# Substitutions in a nanobody against a polyhydroxyalkanoic acid system protein

The starting design was a 115-residue nanobody, modelled against a largely helical surface of a polyhydroxyalkanoic acid system protein from Gammaproteobacteria.

Target sequence: MSQQEQRVATIKISKQHNKPTEEIEELVDDLRNVLEGKYGCSCSRNGDELVIERRGVNGLVKLGDEKVDVDIKLGPMMGMFANQLKPFIEDQLDAHLNED

Starting nanobody: QVQLQESGGGLVQPGGSLRLSCAASGSIASMNFLGWYRQPPGKQREWVATINKRDTPYYADSVKGRFAISRDNAKNTVYLQMNDLKPEDTAVYYCNALGGGRRSWGQGTQVTVSS

Co-folded model of the target and the binder:
């Protein structure tokens, strides 16, 4: 694995679910709170997609009826940011999308 | 589901400190997230801080460096230490828990920062 790959991080998470729209909207709200408040991202909704943008960060969350797909690309030197962000997103998906 | 009760609010001068507590009626150890929100006068409720079950904290930019969230699983209590308080921190503060697909809210405690 080259140093270029270690400097450019991608967060890709796919999680299946059978949750109602109400739960998915709560997930979106919780994600936006931390992404906007802590990580300084701009979050916007385009249909069933949540678009995440910041200098050095370009992300997309697809909010499907049966799964949620997260694809966030981070530019060079964003490794520490990725290491904090990925577990946060995983925790949010687990909190909302896992069965009881 | 867990019942939450905040305490520790009050009147404090700018630059002062205050510690909020949130007592839970049951175990908080398995909750995915515990947190604090606040509702300033005439404004919508806003997120302040969150802590996950591994004690990783997250803060809104407006309170970072001044506030500290913590938890004591043995006492089933969540805390918010507020330092260097400012008039814009005036709000009703709400404790919140998310786990098992359910979100629970406390009744709120008033914090007023005024000289």
């Amino acid at each position: 694995m080259s140093q270029q790959e270690q400097r450019v991080a991608t967060i890709k998470i796919s999680k299946q679910h059978n949750k109602p729209t109400e739960e998915i909207e709560e997930l979106v709200d919780d994600l936006r709170n931390v992404l906007e408040g802590k990580y300084g991202c701009s979050c916007s909704r385009n249909g069933d997609e949540l678009v995440i943008e910041r200098r050095g960060v370009n992300g997309l969350v697809k909010l499907g009826d049966e799964k949620v797909d997260v694809d966030i690309k981070l530019g060079p030197m964003m490794g520490m940011f990725a290491n904090q962000l990925k577990p946060f997103i995983e925790d949010q998906l687990d909190a909302h999308l896992n069965e009881d | 589901q867990v019942q939450l009760q905040e305490s520790g609010g009050g009147l404090v001068q700018p630059g002062g400190s205050l510690r909020l507590s949130c007592a839970a009626s049951g175990s908080i150890a398995s909750m995915n997230f515990l947190g604090w929100y606040r509702q300033p006068p005439g404004k919508q409720r806003e997120w302040v801080a969150t802590i996950n079950k591994r004690d990783t904290p997250y803060y809104a930019d407006s309170v970072k460096g001044r506030f500290a969230i913590s938890r004591d699983n043995a006492k089933n209590t969540v805390y918010l230490q507020m330092n260097d308080l400012k008039p814009e921190d005036t709000a009703v503060y709400y404790c919140n828990a998310l786990g098992g697909g359910r979100r629970s809210w406390g009744q709120g405690t008033q914090v007023t920062v005024s000289s």

Residues are numbered sequentially along each chain, without an antibody numbering scheme. In the binder's first loop, CDR1, Phe33 lay against target Phe88, Asp91, Gln92 and Ala95, and Asn32 also touched Ala95. In CDR2, Arg54 formed a salt bridge with target Asp91, while Tyr58 met target Val34, Lys38 and Phe88. In CDR3, Leu98 rested on target Ala95 and His96, and Arg103 paired with target Asp30. Framework Trp47 covered target Asn33 and Val34.

The structures and binding effects described here, however plausible, were computed and never measured.

## Leu98→Phe/Arg103→Lys

The first mutant altered the leucine beside target Ala95 and His96 and the arginine paired with target Asp30. Predicted binding was much weaker than for the starting design. The binder could not be placed reliably, so neither the added bulk nor the shorter cation can be singled out.

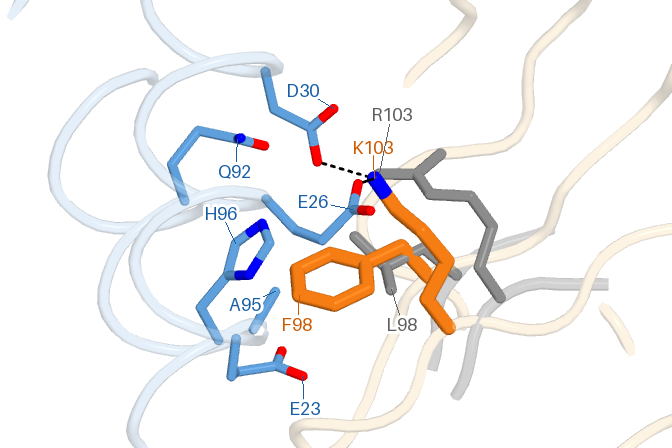
Leu98→Phe/Arg103→Lys near target Asp30, Ala95 and His96, with old side chains gray, new ones orange and target residues blue. Each close-up shows one of several predicted models, with close polar atoms joined by dashes; the text counts only contacts that most of the models share.

## Phe33→Tyr

This substitution added a hydroxyl to the ring lying against target Phe88, Asp91, Gln92 and Ala95. It was predicted to weaken binding greatly. Tyrosine hydrogen-bonded to the side chain and backbone of target Gln92 but lost Phe88, suggesting that in this pose the aromatic contact was worth more than the polar bonds.

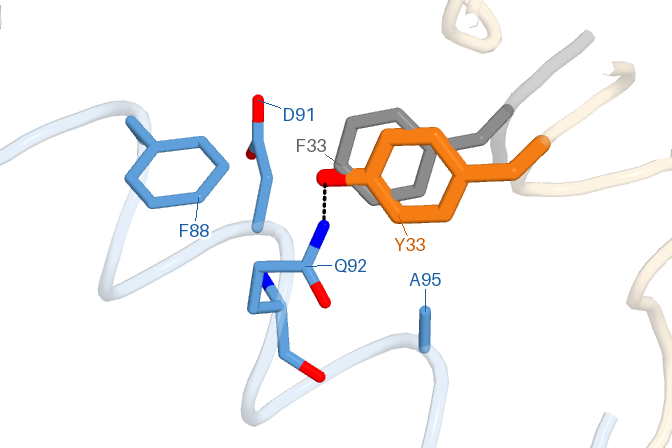
Phe33→Tyr with target Phe88, Asp91, Gln92 and Ala95.

## Gly100→Arg

Binder Gly100, in CDR3, only grazed target Asp100. With arginine there, predicted binding was stronger, and this became the best design so far. The new side chain lay against that aspartate, probably helping through added contact and a complementary charge, although no salt bridge appeared.

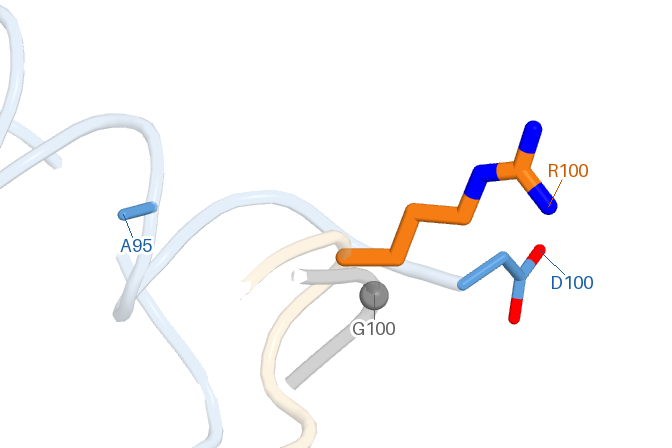
Gly100→Arg with target Ala95 and Asp100.

## Asn32→His/Phe33→Leu

Both CDR1 residues touched target Ala95, with the phenylalanine also reaching Phe88, Asp91 and Gln92. Replacing them was predicted to weaken binding relative to the Arg100 design. Histidine met target Asp94 and Ala95, and binder Asn52 gained a hydrogen bond to target Asp91, but leucine retained only Ala95. Lost ring contacts are a plausible cause, though the histidine may have contributed.

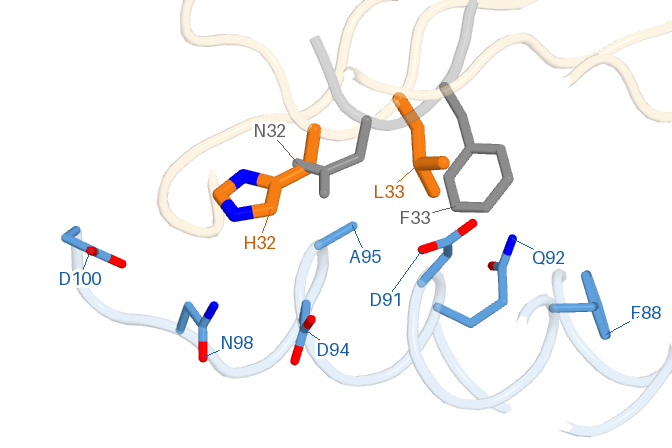
Asn32→His/Phe33→Leu with target Phe88, Asp91, Gln92, Asp94 and Ala95.

## Gly101→Leu

Gly101, in CDR3, shared a backbone-to-backbone hydrogen bond with target Ala95. Leucine made predicted binding much weaker. The bond disappeared and the new residue found no consistent partner, so its long side chain may have been hard to accommodate at this point in the loop.

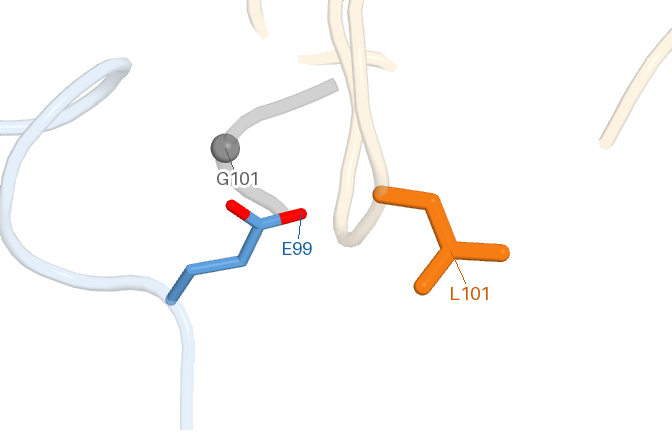
Gly101→Leu with target Glu99, the old binder superimposed on the new pose.

## Arg103→Tyr

In the best design so far, Arg103 formed salt bridges with target Glu26 and Asp30. Tyrosine was predicted to weaken binding sharply. No dependable pose emerged, but a neutral ring cannot form salt bridges, making lost charge pairing a reasonable explanation.

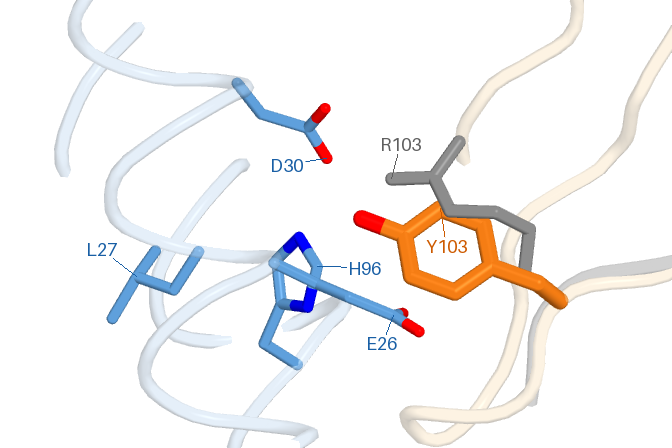
Arg103→Tyr laid onto the earlier design's pose, with target Glu26, Leu27, Asp30 and His96.

## Asn52→Ser

Asn52, in CDR2, made only glancing contact with target Asp91. Serine was predicted to strengthen binding and was carried forward alongside Arg100. It had no persistent target partner in this model, so the contacts do not explain the gain.

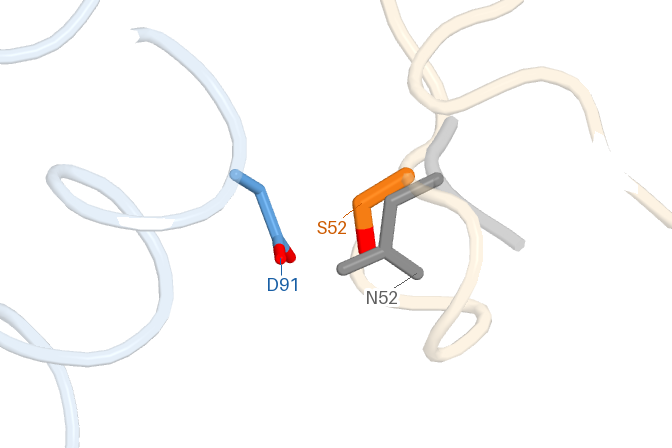
Asn52→Ser with target Asp91.

## Asn32→Arg

Binder Asn32 rested against target Ala95. With arginine in its place, predicted binding was weaker than for the Ser52/Arg100 design. Arginine kept that contact, reached target Asp94 and formed a salt bridge with Asp91, all of which looks favorable. One possibility is that it competed with binder Arg54, which already paired with the same aspartate.

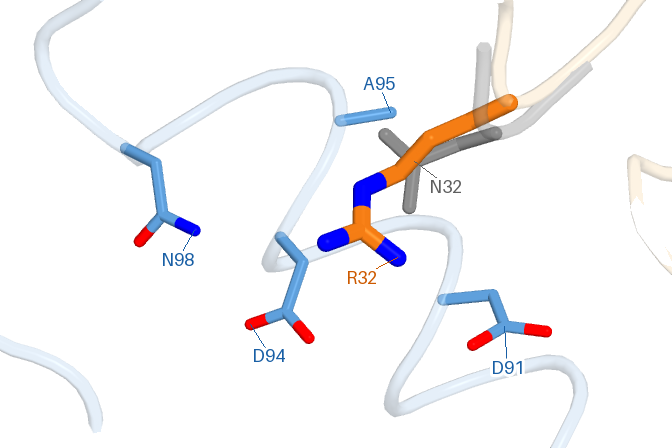
Asn32→Arg with target Asp91, Asp94, Ala95 and Asn98.

## Arg54→Lys/Thr56→Pro

In CDR2, Arg54 touched target Pro87 and paired with Asp91, while Thr56 brushed target Lys38. The double substitution was predicted to weaken binding. Lysine held no lasting contact, and proline still only brushed Lys38. Binder Asp55 now met target Phe88 and approached the like-charged Asp91. Binder Tyr58 gained target Asn33, while binder Trp47 lost target Val34. Trading a salt bridge for repulsion probably hurt, though either substitution could be responsible.

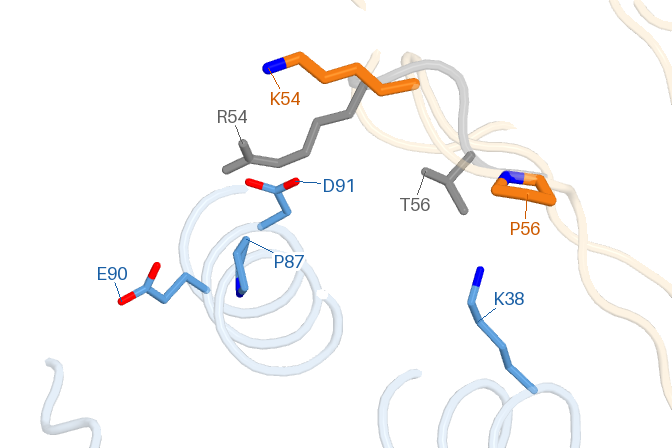
Arg54→Lys/Thr56→Pro with target Lys38, Pro87, Glu90 and Asp91.

## Phe33→Met

Here a flexible hydrophobic chain replaced the ring that spanned target Phe88, Asp91, Gln92 and Ala95. Predicted binding was weaker. Methionine kept only target Asp91 and Gln92, which suggests that hydrophobic character alone could not replace the ring's broad, flat surface in this pose.

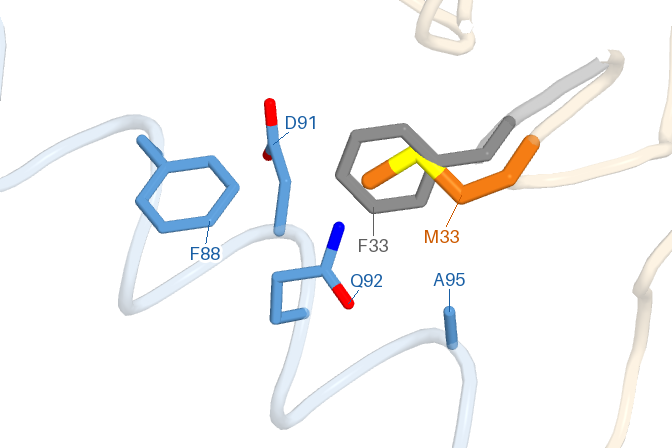
Phe33→Met with target Phe88, Asp91, Gln92 and Ala95.

## Gly101→Val

This mutant put a branched side chain where the binder's backbone bonded to that of target Ala95. It was predicted to weaken binding. The bond was lost and valine merely skimmed target Asp100, perhaps because the loop had to adjust around the added bulk.

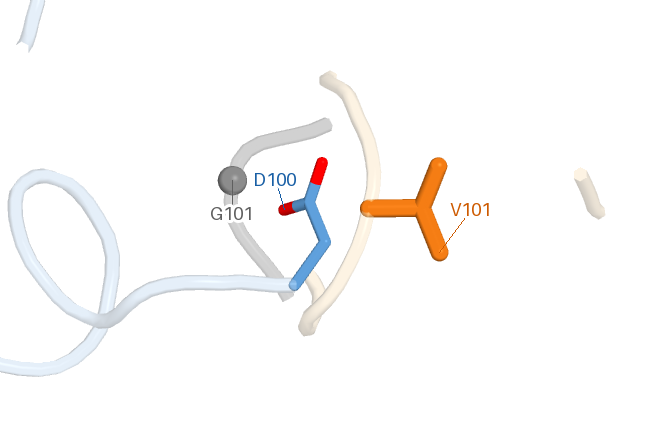
Gly101→Val with target Asp100, the old binder superimposed on the new pose.

## Phe33→Leu/Leu98→Lys

Binder Phe33 contacted target Phe88, Asp91, Gln92 and Ala95, and binder Leu98 contacted target Ala95 and His96. Changing both left predicted binding far weaker. Lysine kept its predecessor's contacts and added salt bridges to target Glu23 and Glu26, but the new leucine lost target Phe88 and Asp91. Hydrogen bonds from binder Lys64 and Gly101 to the backbones of target Gly37 and Ala95, respectively, also vanished. The new charge pairs apparently could not offset the wider disruption.

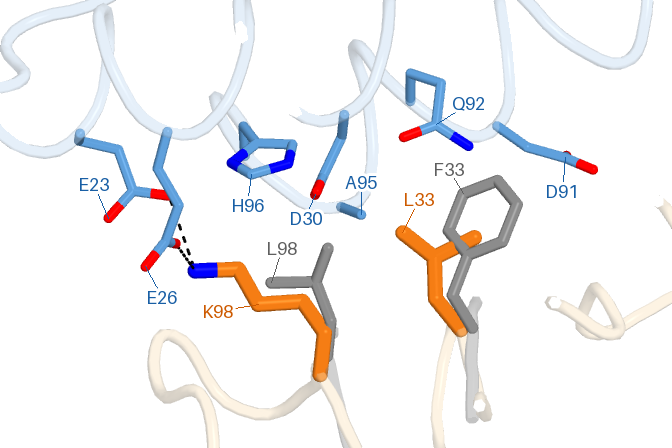
Phe33→Leu/Leu98→Lys with target Glu23, Glu26, Gln92, Ala95 and His96.

## Gly101→Pro

Proline, which restricts the backbone, replaced the glycine hydrogen-bonded to target Ala95. Predicted binding was essentially unchanged, and glycine was retained. Proline lost the bond too and only grazed target Asp100, so that loss alone cannot explain the leucine and valine results. Its compact ring may suit the loop better than their projecting side chains.

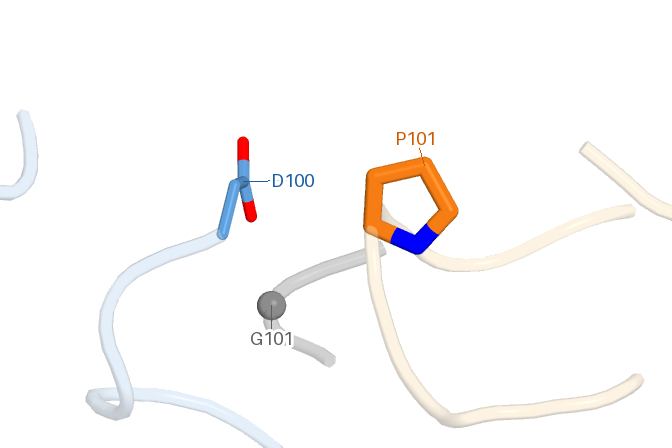
Gly101→Pro with target Asp100, the old binder superimposed on the new pose.

## Arg102→Lys

Arg102, in CDR3, formed a salt bridge with target Asp100. Lysine left predicted binding about the same and was not adopted. It made the same bridge, suggesting that positive charge mattered more here than the shape of the charged group.

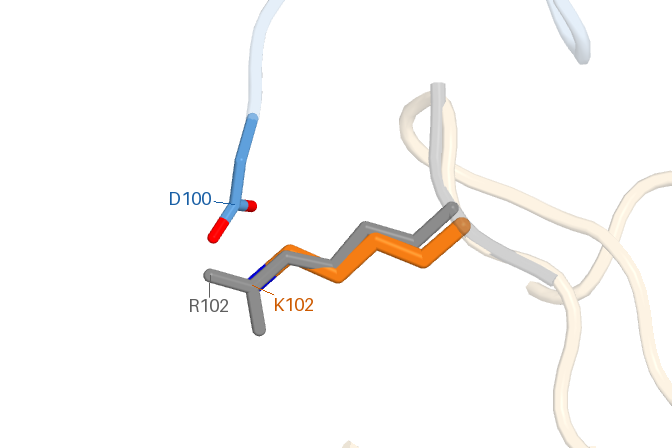
Arg102→Lys with target Asp100.

## Phe33→Tyr/Arg100→Tyr

Tyrosines replaced both the ring against target Phe88, Asp91, Gln92 and Ala95 and the arginine against target Asp100. Together they were predicted to weaken binding greatly. Binder Tyr33 again hydrogen-bonded to target Gln92 and lost Phe88, while binder Tyr100 only skimmed target Lys19, Ala95, Asn98 and Asp100. Phe33→Tyr had been very costly alone, so the second substitution's share is unclear.

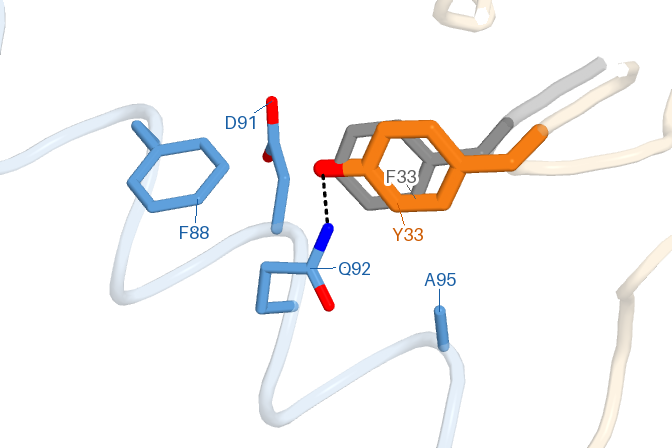
Phe33→Tyr with target Phe88, Asp91, Gln92 and Ala95.

## Phe33→Gln/Tyr59→Thr

Binder Phe33 still lay against target Phe88, Asp91, Gln92 and Ala95, whereas Tyr59 in CDR2 had no regular target partner. Replacing both was predicted to strengthen binding, and the pair joined Ser52 and Arg100 in the best design so far.

The pose shifted. Glutamine hydrogen-bonded to target Gln92 and leaned on His96, while threonine lightly touched target Lys38. Binder Asn32 gained a hydrogen bond to the backbone of target Ala95, framework Tyr37 bonded to target Asn33, and framework Trp47 reached target Gly37. In exchange, the hydrogen bonds from binder Lys64 and Gly101 were lost, and binder Leu98 left target Ala95. The gain probably reflects this whole rearrangement and cannot be assigned to either substitution alone.

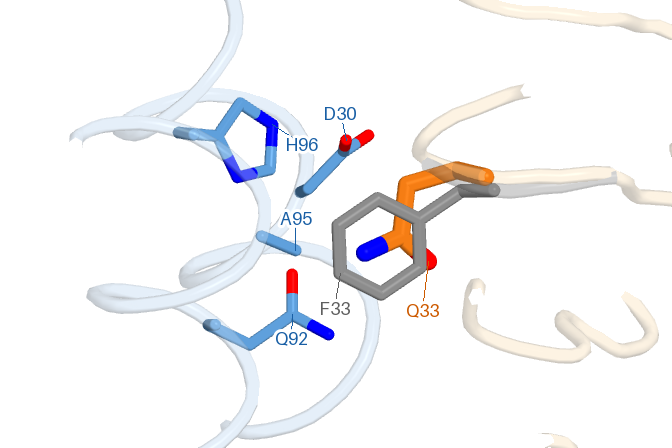
Phe33→Gln with target Asp30, Gln92, Ala95 and His96, the old binder superimposed on the new pose.

## Asn32→Arg/Arg54→Gly

In the shifted pose, binder Asn32 touched target Ala95 and bonded to its backbone, while binder Arg54 paired with target Asp94. Predicted binding was stronger for the double mutant, and both substitutions were kept.

Arg32 stayed against target Ala95 and formed salt bridges with Glu23 and Asp100, despite the target's like-charged Lys19 nearby. Gly54 scarcely reached target Asp91. Binder Gln33 gained contact with target Asp30, and binder Arg100 settled against target Asp100 in a salt bridge. Asn32→Arg had been unfavorable earlier, so the shifted pose, the removal of Arg54, or both may have let it find more suitable partners.

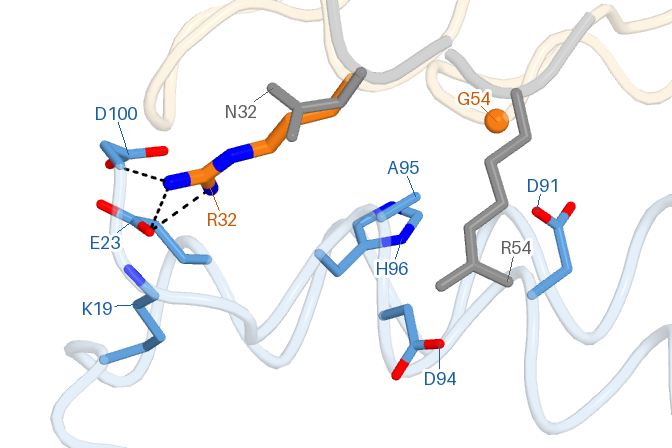
Asn32→Arg/Arg54→Gly with target Lys19, Glu23, Asp91, Asp94, Ala95 and Asp100.

## Met31→Phe/Thr59→Tyr

Met31, in CDR1, had no sustained target contact, and binder Thr59 only brushed target Lys38. Installing phenylalanine and restoring tyrosine made predicted binding much weaker. Neither ring added contacts. Binder Arg32 lost its bridge to target Glu23, and binder Gln33 traded its close fit against target Asp30 and His96 for a hydrogen bond to Asp30. The effect therefore seems indirect, and could stem from either substitution.

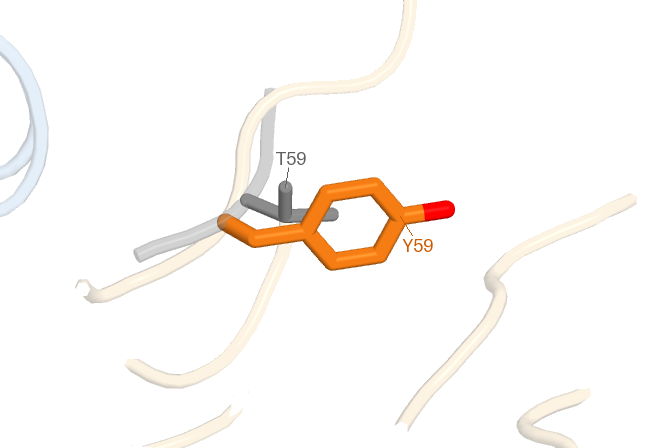
Thr59→Tyr, with no target residue close enough to be drawn.

## Leu98→Asn

Binder Leu98 now lay against target Glu26 and His96. With asparagine, predicted binding was about the same, so leucine stayed. Asparagine kept target Glu26 and hydrogen-bonded to Asp30. Binder Arg32 picked up target His96, and the binder's Gly101 backbone bonded to target Glu26, which lost its bridge to binder Arg103. These gains and losses may have cancelled.

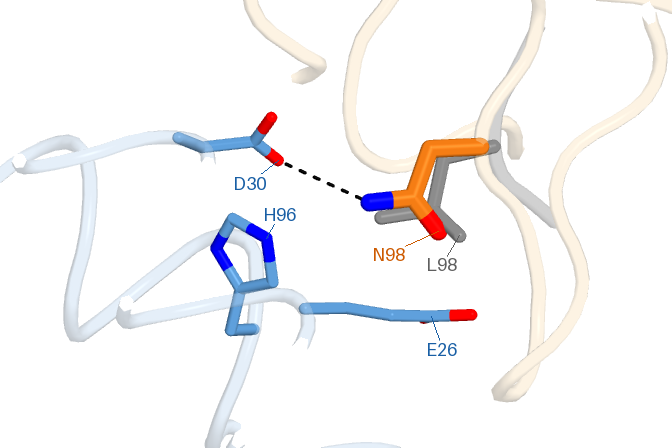
Leu98→Asn with target Glu26, Asp30 and His96.

## The final design and what the target wants

The best design overall carried Asn32→Arg/Phe33→Gln/Asn52→Ser/Arg54→Gly/Tyr59→Thr/Gly100→Arg. Its predicted binding was much stronger than that of the starting design, and its interface was modelled with confidence.

Final nanobody: QVQLQESGGGLVQPGGSLRLSCAASGSIASMRQLGWYRQPPGKQREWVATISKGDTPYTADSVKGRFAISRDNAKNTVYLQMNDLKPEDTAVYYCNALGRGRRSWGQGTQVTVSS

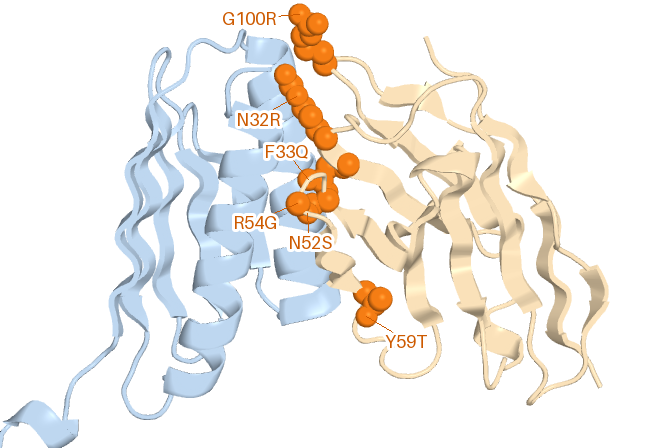
The final complex, with the target pale blue, the binder pale orange and side chains that differ from the start as orange spheres.

The predictions favor positive side chains facing the target's acidic residues. Binder Arg32 paired with target Glu23 and Asp100, binder Arg100 with target Asp100, and binder Arg103 with target Glu26 and Asp30. Placement seemed to matter, since some mutants gained salt bridges yet had weaker predicted binding.

Along the helices, the favored design combined aromatic and polar contacts. Binder Trp47 covered target Asn33, Val34, Gly37 and Lys38, and binder Tyr58 lay against target Val34 and Phe88. Hydrogen bonds joined binder Ser52 and Tyr58 to target Asp91, binder Tyr37 to target Asn33, and the backbones of binder Asp61 and target Gly37. Of these binder positions only 52 was varied, and the smaller serine was preferred.

At binder position 33, the predictions favor phenylalanine in the original pose, or glutamine together with Thr59 in the shifted one. They tolerate leucine or asparagine at 98, glycine or proline at 101, and arginine or lysine at 102. They argue against tyrosine or methionine at 33, leucine or valine at 101, tyrosine at 103, and introducing aromatic rings at 31 and 59 together.